# Tuning an antibody against an acidic patch

The surface this antibody covers is rich in aspartate and glutamate, with a few aromatic and aliphatic side chains among them, and it spans helices, strands and loops. It belongs to a galactosyldiacylglycerol synthase from Bacteroidota, and the sequence here may be just one domain of that protein.

Target: MVKIFDLESDQFIVDLTDEEFAALAEALEEDSIGDVDYYLHVTDVEFIEEQGTSVSLIAKLKAMLEGREDREIRFQRM

Starting antibody Fv: VH: EVQLLESGGGLVQPGGSLRLSCAASGFTYRIYEMSWVRQAPGKGLEWVSAIRGRRGTTYYADSVKGRFTISRDNSKNTLYLQMNSLRAEDTAVYYCAKSHRHSGAFPFWGQGTLVTVSS VL: DIQMTQSPSSLSASVGDRVTITCRASQSVSIWLNWYQQKPGKAPKLLIYAGSYLASGVPSRFSGSGSGTDFTLTISSLQPEDFATYYCQQGRTPPWTFGQGTKVEIK

In silico complex, binder last:
Amino acid sequence: MVKIFDLESDQFIVDLTDEEFAALAEALEEDSIGDVDYYLHVTDVEFIEEQGTSVSLIAKLKAMLEGREDREIRFQRM
Amino acid sequence: EVQLLESGGGLVQPGGSLRLSCAASGFTYRIYEMSWVRQAPGKGLEWVSAIRGRRGTTYYADSVKGRFTISRDNSKNTLYLQMNSLRAEDTAVYYCAKSHRHSGAFPFWGQGTLVTVSS
Amino acid sequence: DIQMTQSPSSLSASVGDRVTITCRASQSVSIWLNWYQQKPGKAPKLLIYAGSYLASGVPSRFSGSGSGTDFTLTISSLQPEDFATYYCQQGRTPPWTFGQGTKVEIK
Repeated sequence: MVKIFDLESDQFIVDLTDEEFAALAEALEEDSIGDVDYYLHVTDVEFIEEQGTSVSLIAKLKAMLEGREDREIRFQRM
Repeated sequence: EVQLLESGGGLVQPGGSLRLSCAASGFTYRIYEMSWVRQAPGKGLEWVSAIRGRRGTTYYADSVKGRFTISRDNSKNTLYLQMNSLRAEDTAVYYCAKSHRHSGAFPFWGQGTLVTVSS
Repeated sequence: DIQMTQSPSSLSASVGDRVTITCRASQSVSIWLNWYQQKPGKAPKLLIYAGSYLASGVPSRFSGSGSGTDFTLTISSLQPEDFATYYCQQGRTPPWTFGQGTKVEIK
């Protein structure tokens, strides 16, 4: 399980399963163990949706944005 | 407010070298892809190079590959372009730009710095 | 590389006219087509991204449509401040290529 936080406020946003997080990390950037923060934009969600990704992940990505055009996020593995 | 400020342009002879800098502020610099885009006088826009945020994976247009090196210093919020083996066709205004990851769009641009390569 | 071709290269129009600029990609870019406005001596300004999203602060008279290879920028009622050169740019695949530009002159 991976927890997602707002980068600036540290507000908890949503949990991702390990499978959901792996799909997100693959789509957003070449992953490294040291990368714990991301920039999520509404067009990133469209890109990921175009790849045929699970409905659950897409719903969670939209929830991360909360109607914003973009959001800076941080994740933490448990 | 997002601000990007280029510097380091100037006049240089063919075969010479020049290093451009771009100071960034108003956003969390380390997580954004940054690009250099150039415009020759009276001509259109040409993407030159991009660098990913924290990891720094780099991309180059074929026209500059092997001669230009993009880099960043996330502790100073600064983007660099090292330009070597300069040619007359490299004469342009060079813009620093903040990128969207997947749209490939450039929502924010600096005002540019002029590089002139001539004898 | 994906070649981007704009049409027309230039146009003249009156204030209040509807202006349409087209952009054609040499291969599909899906929705990943962006539009910019550039005034003389200034950096480009993003107008439309990902085919049809209006960038922040851009007037609603600007709109984008299309997908695949054919895209359109529309200015519904041309204003005096819309005198500029307009560029399309594909964001699907590096290198991020631009069209050659369309110069819009206002009478």

All the structures and outcomes below are computed predictions, and none has been tested by experiment. Heavy-chain residues carry the prefix H:, light-chain residues carry L:, and target residues have no prefix. Numbering runs sequentially along each chain, not by an antibody scheme. Each variant is built on and compared with the template, the best design so far.

## 1. H:H100 and L:L54

The mutations are H to W at position H:100 and L to R at position L:54. In CDR-H3, H:H100 rests against H41, while L:L54 in CDR-L2 has no steady target contact. What happens to predicted binding?

Prediction: It likely stays put, and so does the template.

H:W100 packs against Y39, H41 and E69 and hydrogen-bonds to Y39, while L:R54 stays clear of the target. There seems to be room for a larger ring, but the added contacts bring no evident benefit.

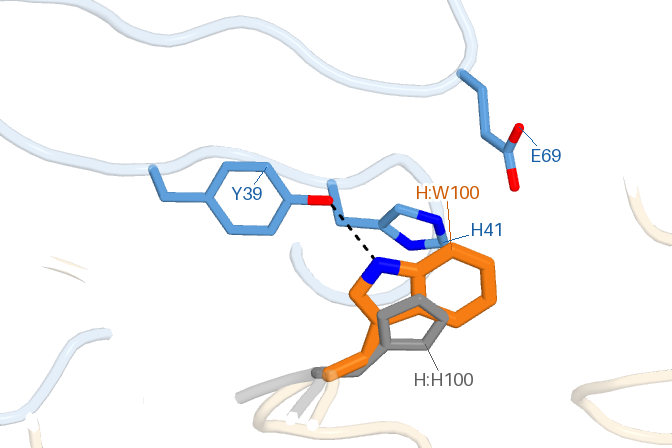
H to W at position H:100 beside target Y39, H41 and E69, with the old side chain gray, the new one orange and the target blue. Only one of the repeated predictions is pictured each time, with dashes for its possible hydrogen bonds; the text follows the consensus of the predictions, so the two can differ.

## 2. H:R54 and H:H102

Here we have R to Y at position H:54 and H to N at position H:102. H:R54, in CDR-H2, forms salt bridges with D35 and D37. H:H102, in CDR-H3, packs against D44 and F47 and hydrogen-bonds to D44 and the A27 backbone. Would this variant be expected to lose grip?

Prediction: Yes, its grip would loosen. The template stays.

The model cannot place this variant confidently. Asparagine may be too small to replace the ring against F47, and tyrosine may suit the aspartates poorly, but the two effects cannot be separated.

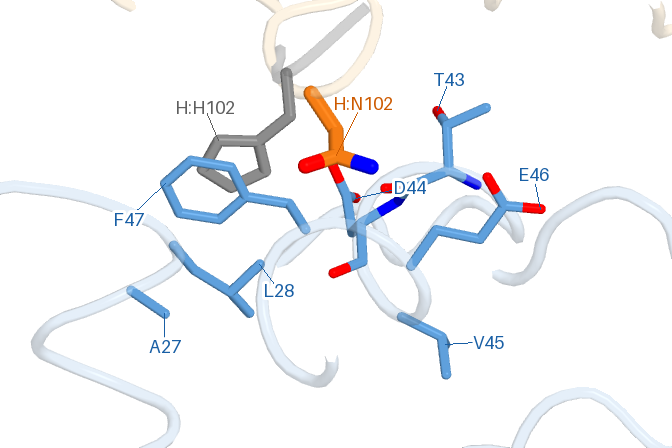
H to N at position H:102, laid onto the earlier pose, with target residues including A27, D44 and F47.

## 3. H:I31 and H:R54

Suppose we swap I to L at position H:31 and R to H at position H:54. H:I31, in CDR-H1, lies against D37, Y38, Y39 and E72, and H:R54 pairs with D35 and D37. Is that an upgrade for predicted binding?

Prediction: Yes, an upgrade. This becomes the template.

H:L31 keeps the same neighbors except Y39. H:H54 packs against both aspartates and hydrogen-bonds to the side chain and backbone of D37. Nearby, H:R52 gains hydrogen bonds to the backbone of L28 and E29. A compact polar ring may fit here well enough to make the salt bridges dispensable, though either mutation could be behind the gain.

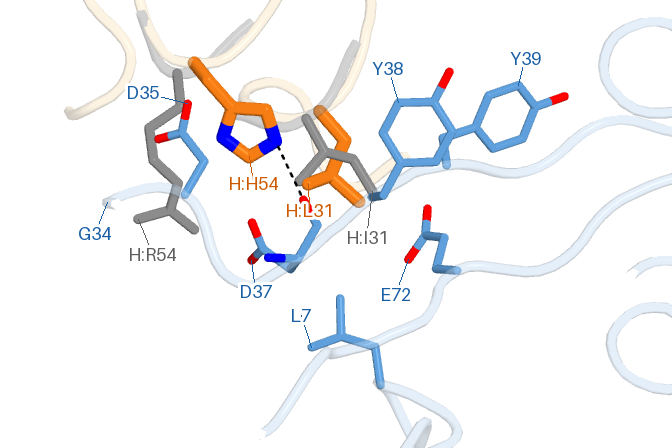
I to L at position H:31 and R to H at position H:54, with target residues including D35, D37, Y38 and E72.

## 4. H:R30 and H:R52

This variant has R to L at position H:30 and R to N at position H:52. H:R30 forms a salt bridge with D37. H:R52 forms one with E29 and also bonds to the backbone of L28 and E29. Claim: the variant is a better predicted binder than the template. Agree or disagree?

Prediction: Disagree; it binds far worse and is dropped.

No reliable pose emerges. Removing both positive charges from opposite an acidic surface is a plausible cause.

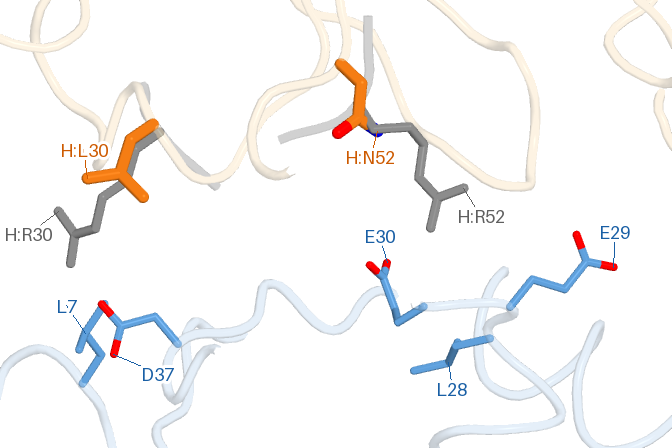
R to N at position H:52 and R to L at position H:30, with target residues including L28, E29 and D37.

## 5. L:W32

The mutation is W to Y at position L:32, in CDR-L1. The tryptophan lies across T43, E46 and F47 on a target helix and hydrogen-bonds to E50. What does the model expect binding to do?

Prediction: It likely goes down sharply, so the template is unchanged.

The variant's placement becomes uncertain, and only one mutation can be responsible. Tyrosine is aromatic and can donate a hydrogen bond, but it probably cannot cover the helix and reach E50 as the broader indole does.

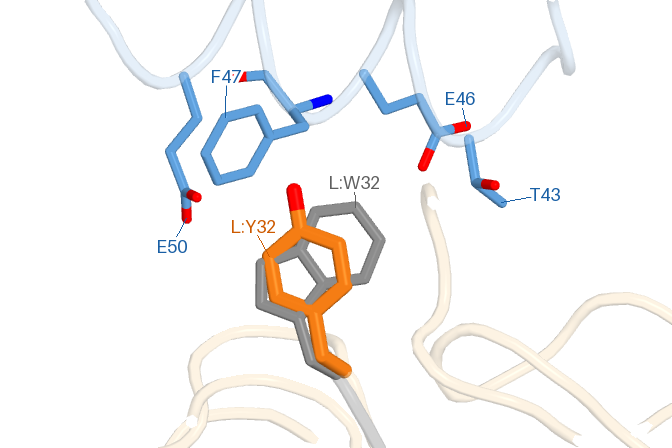
W to Y at position L:32, laid onto the earlier pose, beside target T43, E46, F47 and E50.

## 6. H:R30, H:L31 and H:R101

The mutations are R to K at position H:30, L to F at position H:31 and R to K at position H:101. H:R30 pairs with D37, and H:L31 packs against D37, Y38 and E72. H:R101 pairs with E30, rests on L28 and bonds to its backbone. Would the modelled grip weaken?

Prediction: Yes, and by a lot. We keep the template.

The model finds no convincing arrangement, even though the charge is preserved. Lysine may fail to reproduce arginine's flat, multi-pronged hydrogen bonding, or phenylalanine may crowd its site.

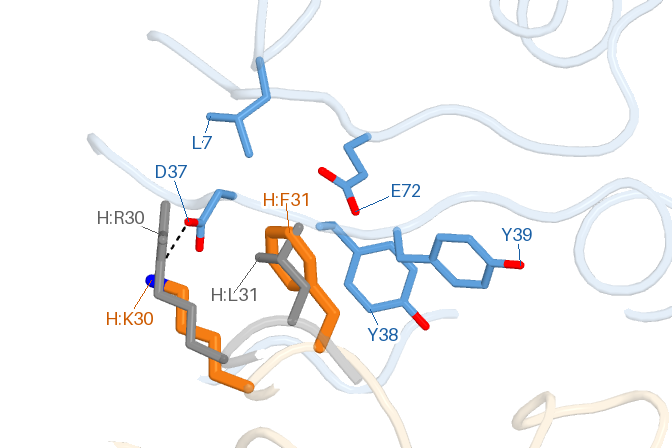
L to F at position H:31 and R to K at position H:30, with target residues including D37, Y38 and E72.

## 7. H:H102 and L:Y49

Suppose someone makes H to W at position H:102 and Y to Q at position L:49. H:H102 touches L28, D44 and F47, hydrogen-bonding to D44. L:Y49, a framework residue, packs against H41 and T43 and hydrogen-bonds to E69. Would predicted binding benefit?

Prediction: No, this is a large downgrade, and it is not kept.

The pose is too uncertain to read contacts from. Tryptophan may overfill the histidine's site, while glutamine gives up a flat packing face. Both replacements of H:H102 so far accompany losses, though each comes with another mutation.

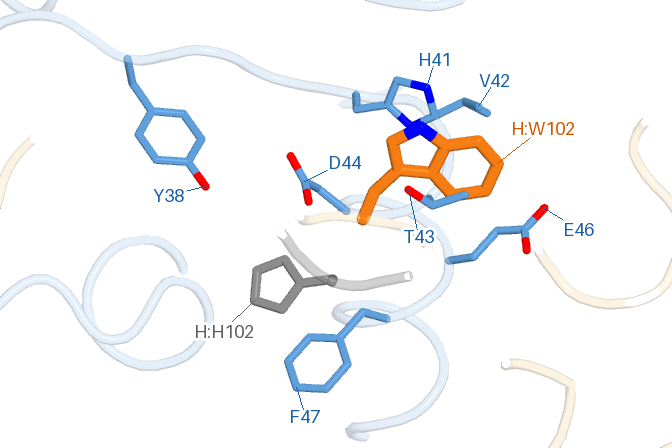
H to W at position H:102, laid onto the earlier pose, with target residues including T43, D44 and F47.

## 8. H:P107

The mutation is P to F at position H:107, in CDR-H3, where proline makes no lasting contact with the target. Claim: the model favors this variant over the template. Agree or disagree?

Prediction: Agree, it binds far better and takes over as the template.

H:F107 packs against H41, and H:H100 gains packing with Y39 and T43 plus a hydrogen bond to T43. Meanwhile H:R52 loses its bond to the E29 backbone, and H:H102 slips off L28. The phenyl ring likely fills unused space beside H41, and removing proline may also let the loop settle differently.

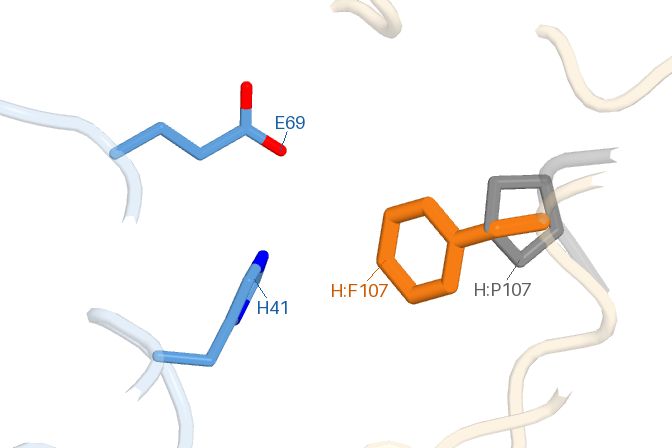
P to F at position H:107, with target H41 and E69.

## 9. H:G53, H:S99 and H:A105

This variant combines G to Q at position H:53, S to G at position H:99 and A to I at position H:105. The first is in CDR-H2, the others are in CDR-H3, and none touches the target consistently. Which way does predicted binding move?

Prediction: It likely goes up, and all three mutations join the template.

H:Q53 grazes E30, H:I105 brushes H41 and T43, and H:G99 remains out of contact. Around them, H:S103 gains a hydrogen bond to T43, H:F107 reaches Y39 and L:W32 packs against E50. H:H100 loses its packing on T43, and H:H102 its bond to D44. The benefit may come indirectly, through better seating of neighboring residues.

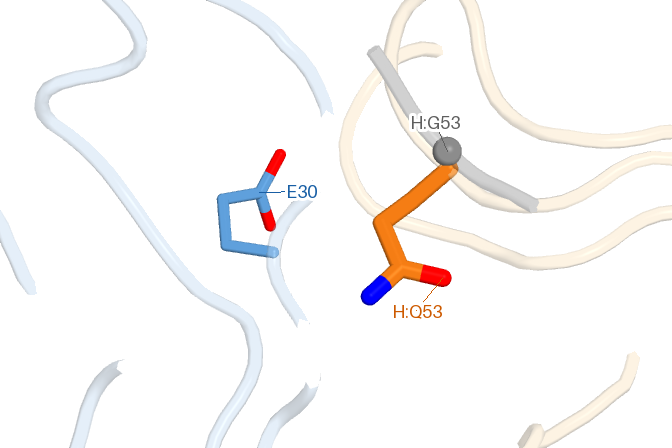
G to Q at position H:53, with target E30.

## 10. H:L31 and L:R92

The mutations are L to P at position H:31 and R to N at position L:92. H:L31 sits against D37, Y38 and E72, and L:R92, in CDR-L3, forms a salt bridge with E50. Would this variant lose grip in the model?

Prediction: Yes, its grip would loosen, so the template stands.

The pose shifts. H:P31 lands on E29 and E30, and L:N92 has no steady contact. H:R30 gains Y39 and H:R101 gains L28, but H:T28 and H:Y32 lose their bonds to E72, and H:Y32 leaves Y39. Proline may distort CDR-H1, and the missing salt bridge may add to the loss.

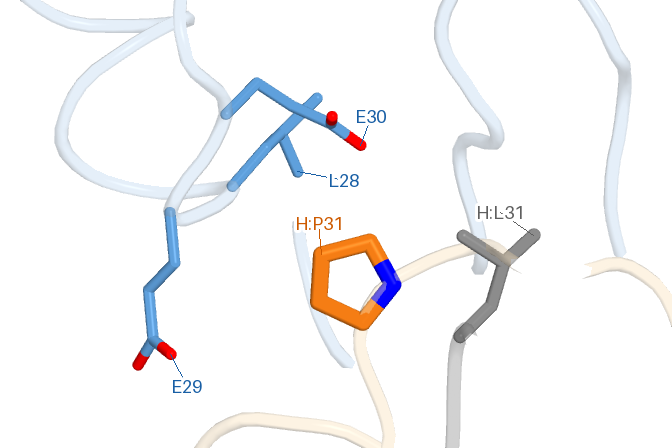
L to P at position H:31, with the old binder laid onto the new pose, beside target L28, E29 and E30.

## 11. L:L54

Suppose we make only L to R at position L:54, where leucine does not engage the target. Is that a predicted upgrade?

Prediction: No, more of a wash. The template keeps its leucine.

As in the first variant, the arginine finds no steady partner. Positive charge seems to offer little when it sits out of reach of the target's acids.

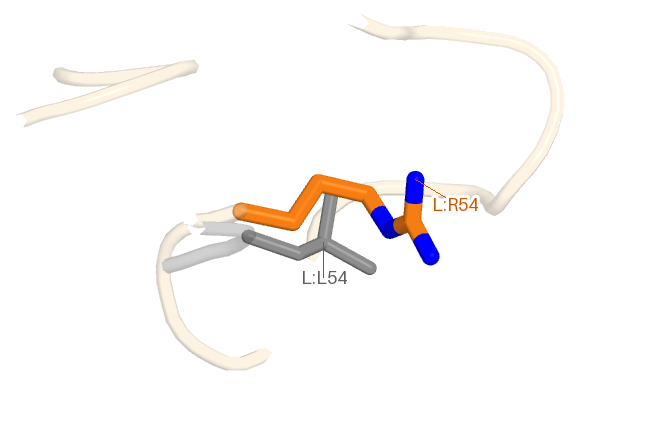
L to R at position L:54, with no target residue close enough to draw.

## 12. H:S103, L:Y49 and L:Y53

Here we have S to D at position H:103 and Y to S at positions L:49 and L:53. H:S103 touches and hydrogen-bonds to T43. L:Y49 covers H41, T43 and E69 and bonds to E69, while L:Y53 rests on V42 and bonds to E46. Claim: predicted binding improves. Agree or disagree?

Prediction: Disagree; it binds much worse and is set aside.

The model settles on no trustworthy pose. Serine keeps a hydroxyl but lacks tyrosine's reach and packing surface, and the new aspartate may be repelled by nearby acids.

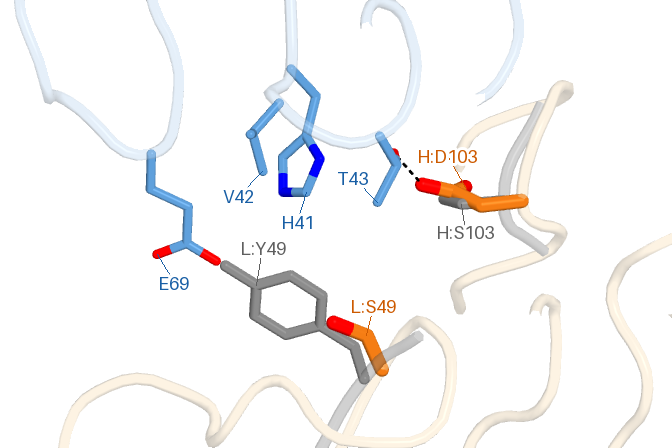
Y to S at position L:49 and S to D at position H:103, with target H41, V42, T43 and E69.

## 13. H:T28, H:I105 and L:Y49

The mutations are T to L at position H:28, I to V at position H:105 and Y to F at position L:49. H:T28 hydrogen-bonds to E72, and H:I105 lightly touches H41 and T43. L:Y49 packs against H41, T43 and E69, bonding to the last. What happens to computed binding?

Prediction: It likely goes down, leaving the template in place.

H:L28 and L:F49 still pack against their glutamates, and L:F49 adds V42, but neither side chain can hydrogen-bond. H:V105 falls out of contact. H:H100 regains T43, while H:S103 loses its bond to T43 and L:W32 its packing on E50. Covering carboxylates without offering them donors is a likely cost.

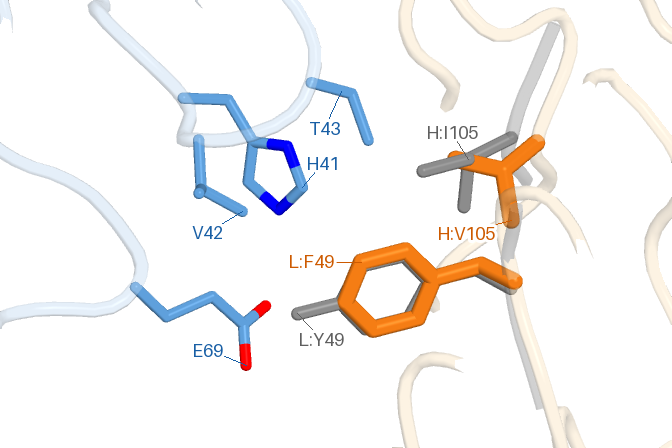
Y to F at position L:49 and I to V at position H:105, with target H41, V42, T43 and E69.

## 14. H:L31, H:R52 and L:A50

This variant carries L to A at position H:31, R to S at position H:52 and A to S at position L:50. H:L31 packs against D37, Y38 and E72. H:R52 holds the backbone of L28 and E29 and pairs with E29's side chain, while L:A50 just grazes T43. Would the predicted grip slacken?

Prediction: Yes, greatly. The template remains.

H:A31 only skims D37, Y38 and Y39, H:S52 bonds to D31 instead of the old partners, and L:S50 still grazes T43. H:R55 picks up S32, but H:S103 and L:W32 lose some packing. The shortened heavy-chain side chains are the likeliest cause, consistent with the earlier loss when H:R52 was replaced.

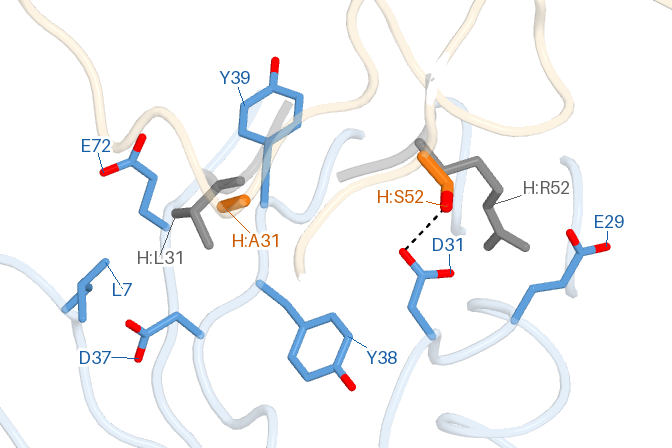
L to A at position H:31 and R to S at position H:52, with target residues including E29, D31, D37 and Y38.

## 15. H:Y32

Suppose someone swaps Y to R at position H:32, in CDR-H1. The tyrosine packs against Y39 and hydrogen-bonds to E72. Would the model call that an upgrade?

Prediction: No, a downgrade, and the template keeps its tyrosine.

H:R32 forms a salt bridge with D31, and CDR-H3 gains contacts with D44 and L28. However, H:T28 loses E72, and H:L31 loses D37 and Y38. The tyrosine appears to hold CDR-H1 against the target's strands, a job the new salt bridge does not replace.

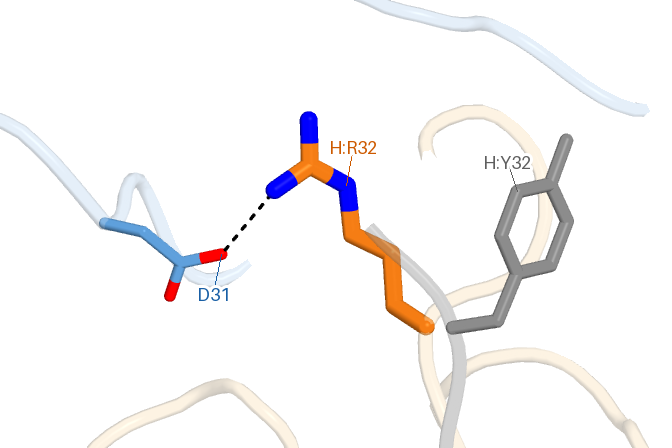
Y to R at position H:32, with the old binder laid onto the new pose, beside target D31.

## What this target wants

The best design is variant 9, with a confidently modelled interface and far better predicted binding than the start. It carries H:L31, H:Q53, H:H54, H:G99, H:I105 and H:F107.

Final sequence: VH: EVQLLESGGGLVQPGGSLRLSCAASGFTYRLYEMSWVRQAPGKGLEWVSAIRQHRGTTYYADSVKGRFTISRDNSKNTLYLQMNSLRAEDTAVYYCAKGHRHSGIFFFWGQGTLVTVSS VL: DIQMTQSPSSLSASVGDRVTITCRASQSVSIWLNWYQQKPGKAPKLLIYAGSYLASGVPSRFSGSGSGTDFTLTISSLQPEDFATYYCQQGRTPPWTFGQGTKVEIK

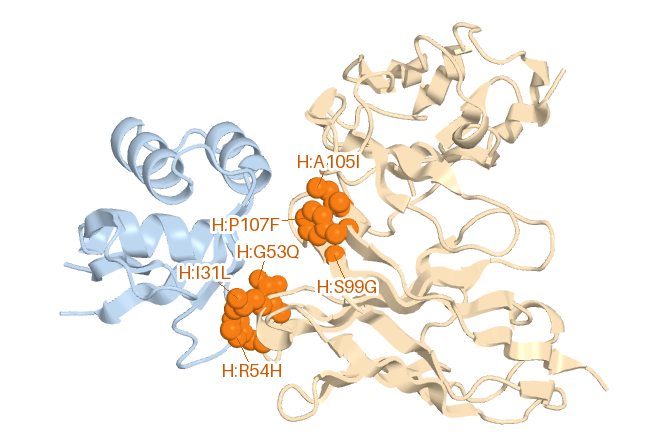
The whole final complex, with the target pale blue, the binder pale orange and the side chains that differ from the start as orange spheres.

The predictions favor well-placed aromatic rings, and single mutations make the clearest case: L:W32 across the helix bearing F47 and E50, H:Y32 at Y39 and E72, and H:F107 against Y39 and H41.

Evidence for the other positions comes from combined mutations and is less certain. It favors arginines that reach an acid directly, with H:R30 at D37, H:R52 at E29 and L:R92 at E50. It also favors hydroxyl donors, with H:T28 at E72, H:S103 at T43, L:Y49 at E69 and L:Y53 at E46. Histidine suits H:54 by the aspartates and H:102 by L28 and F47, and a medium aliphatic side chain suits H:31.

The predictions argue against shrinking these anchors, stripping donors from beside glutamates, putting proline at H:31 or adding an acid at H:103. Extra arginine brings no predicted gain when it misses the target or displaces a well-seated tyrosine.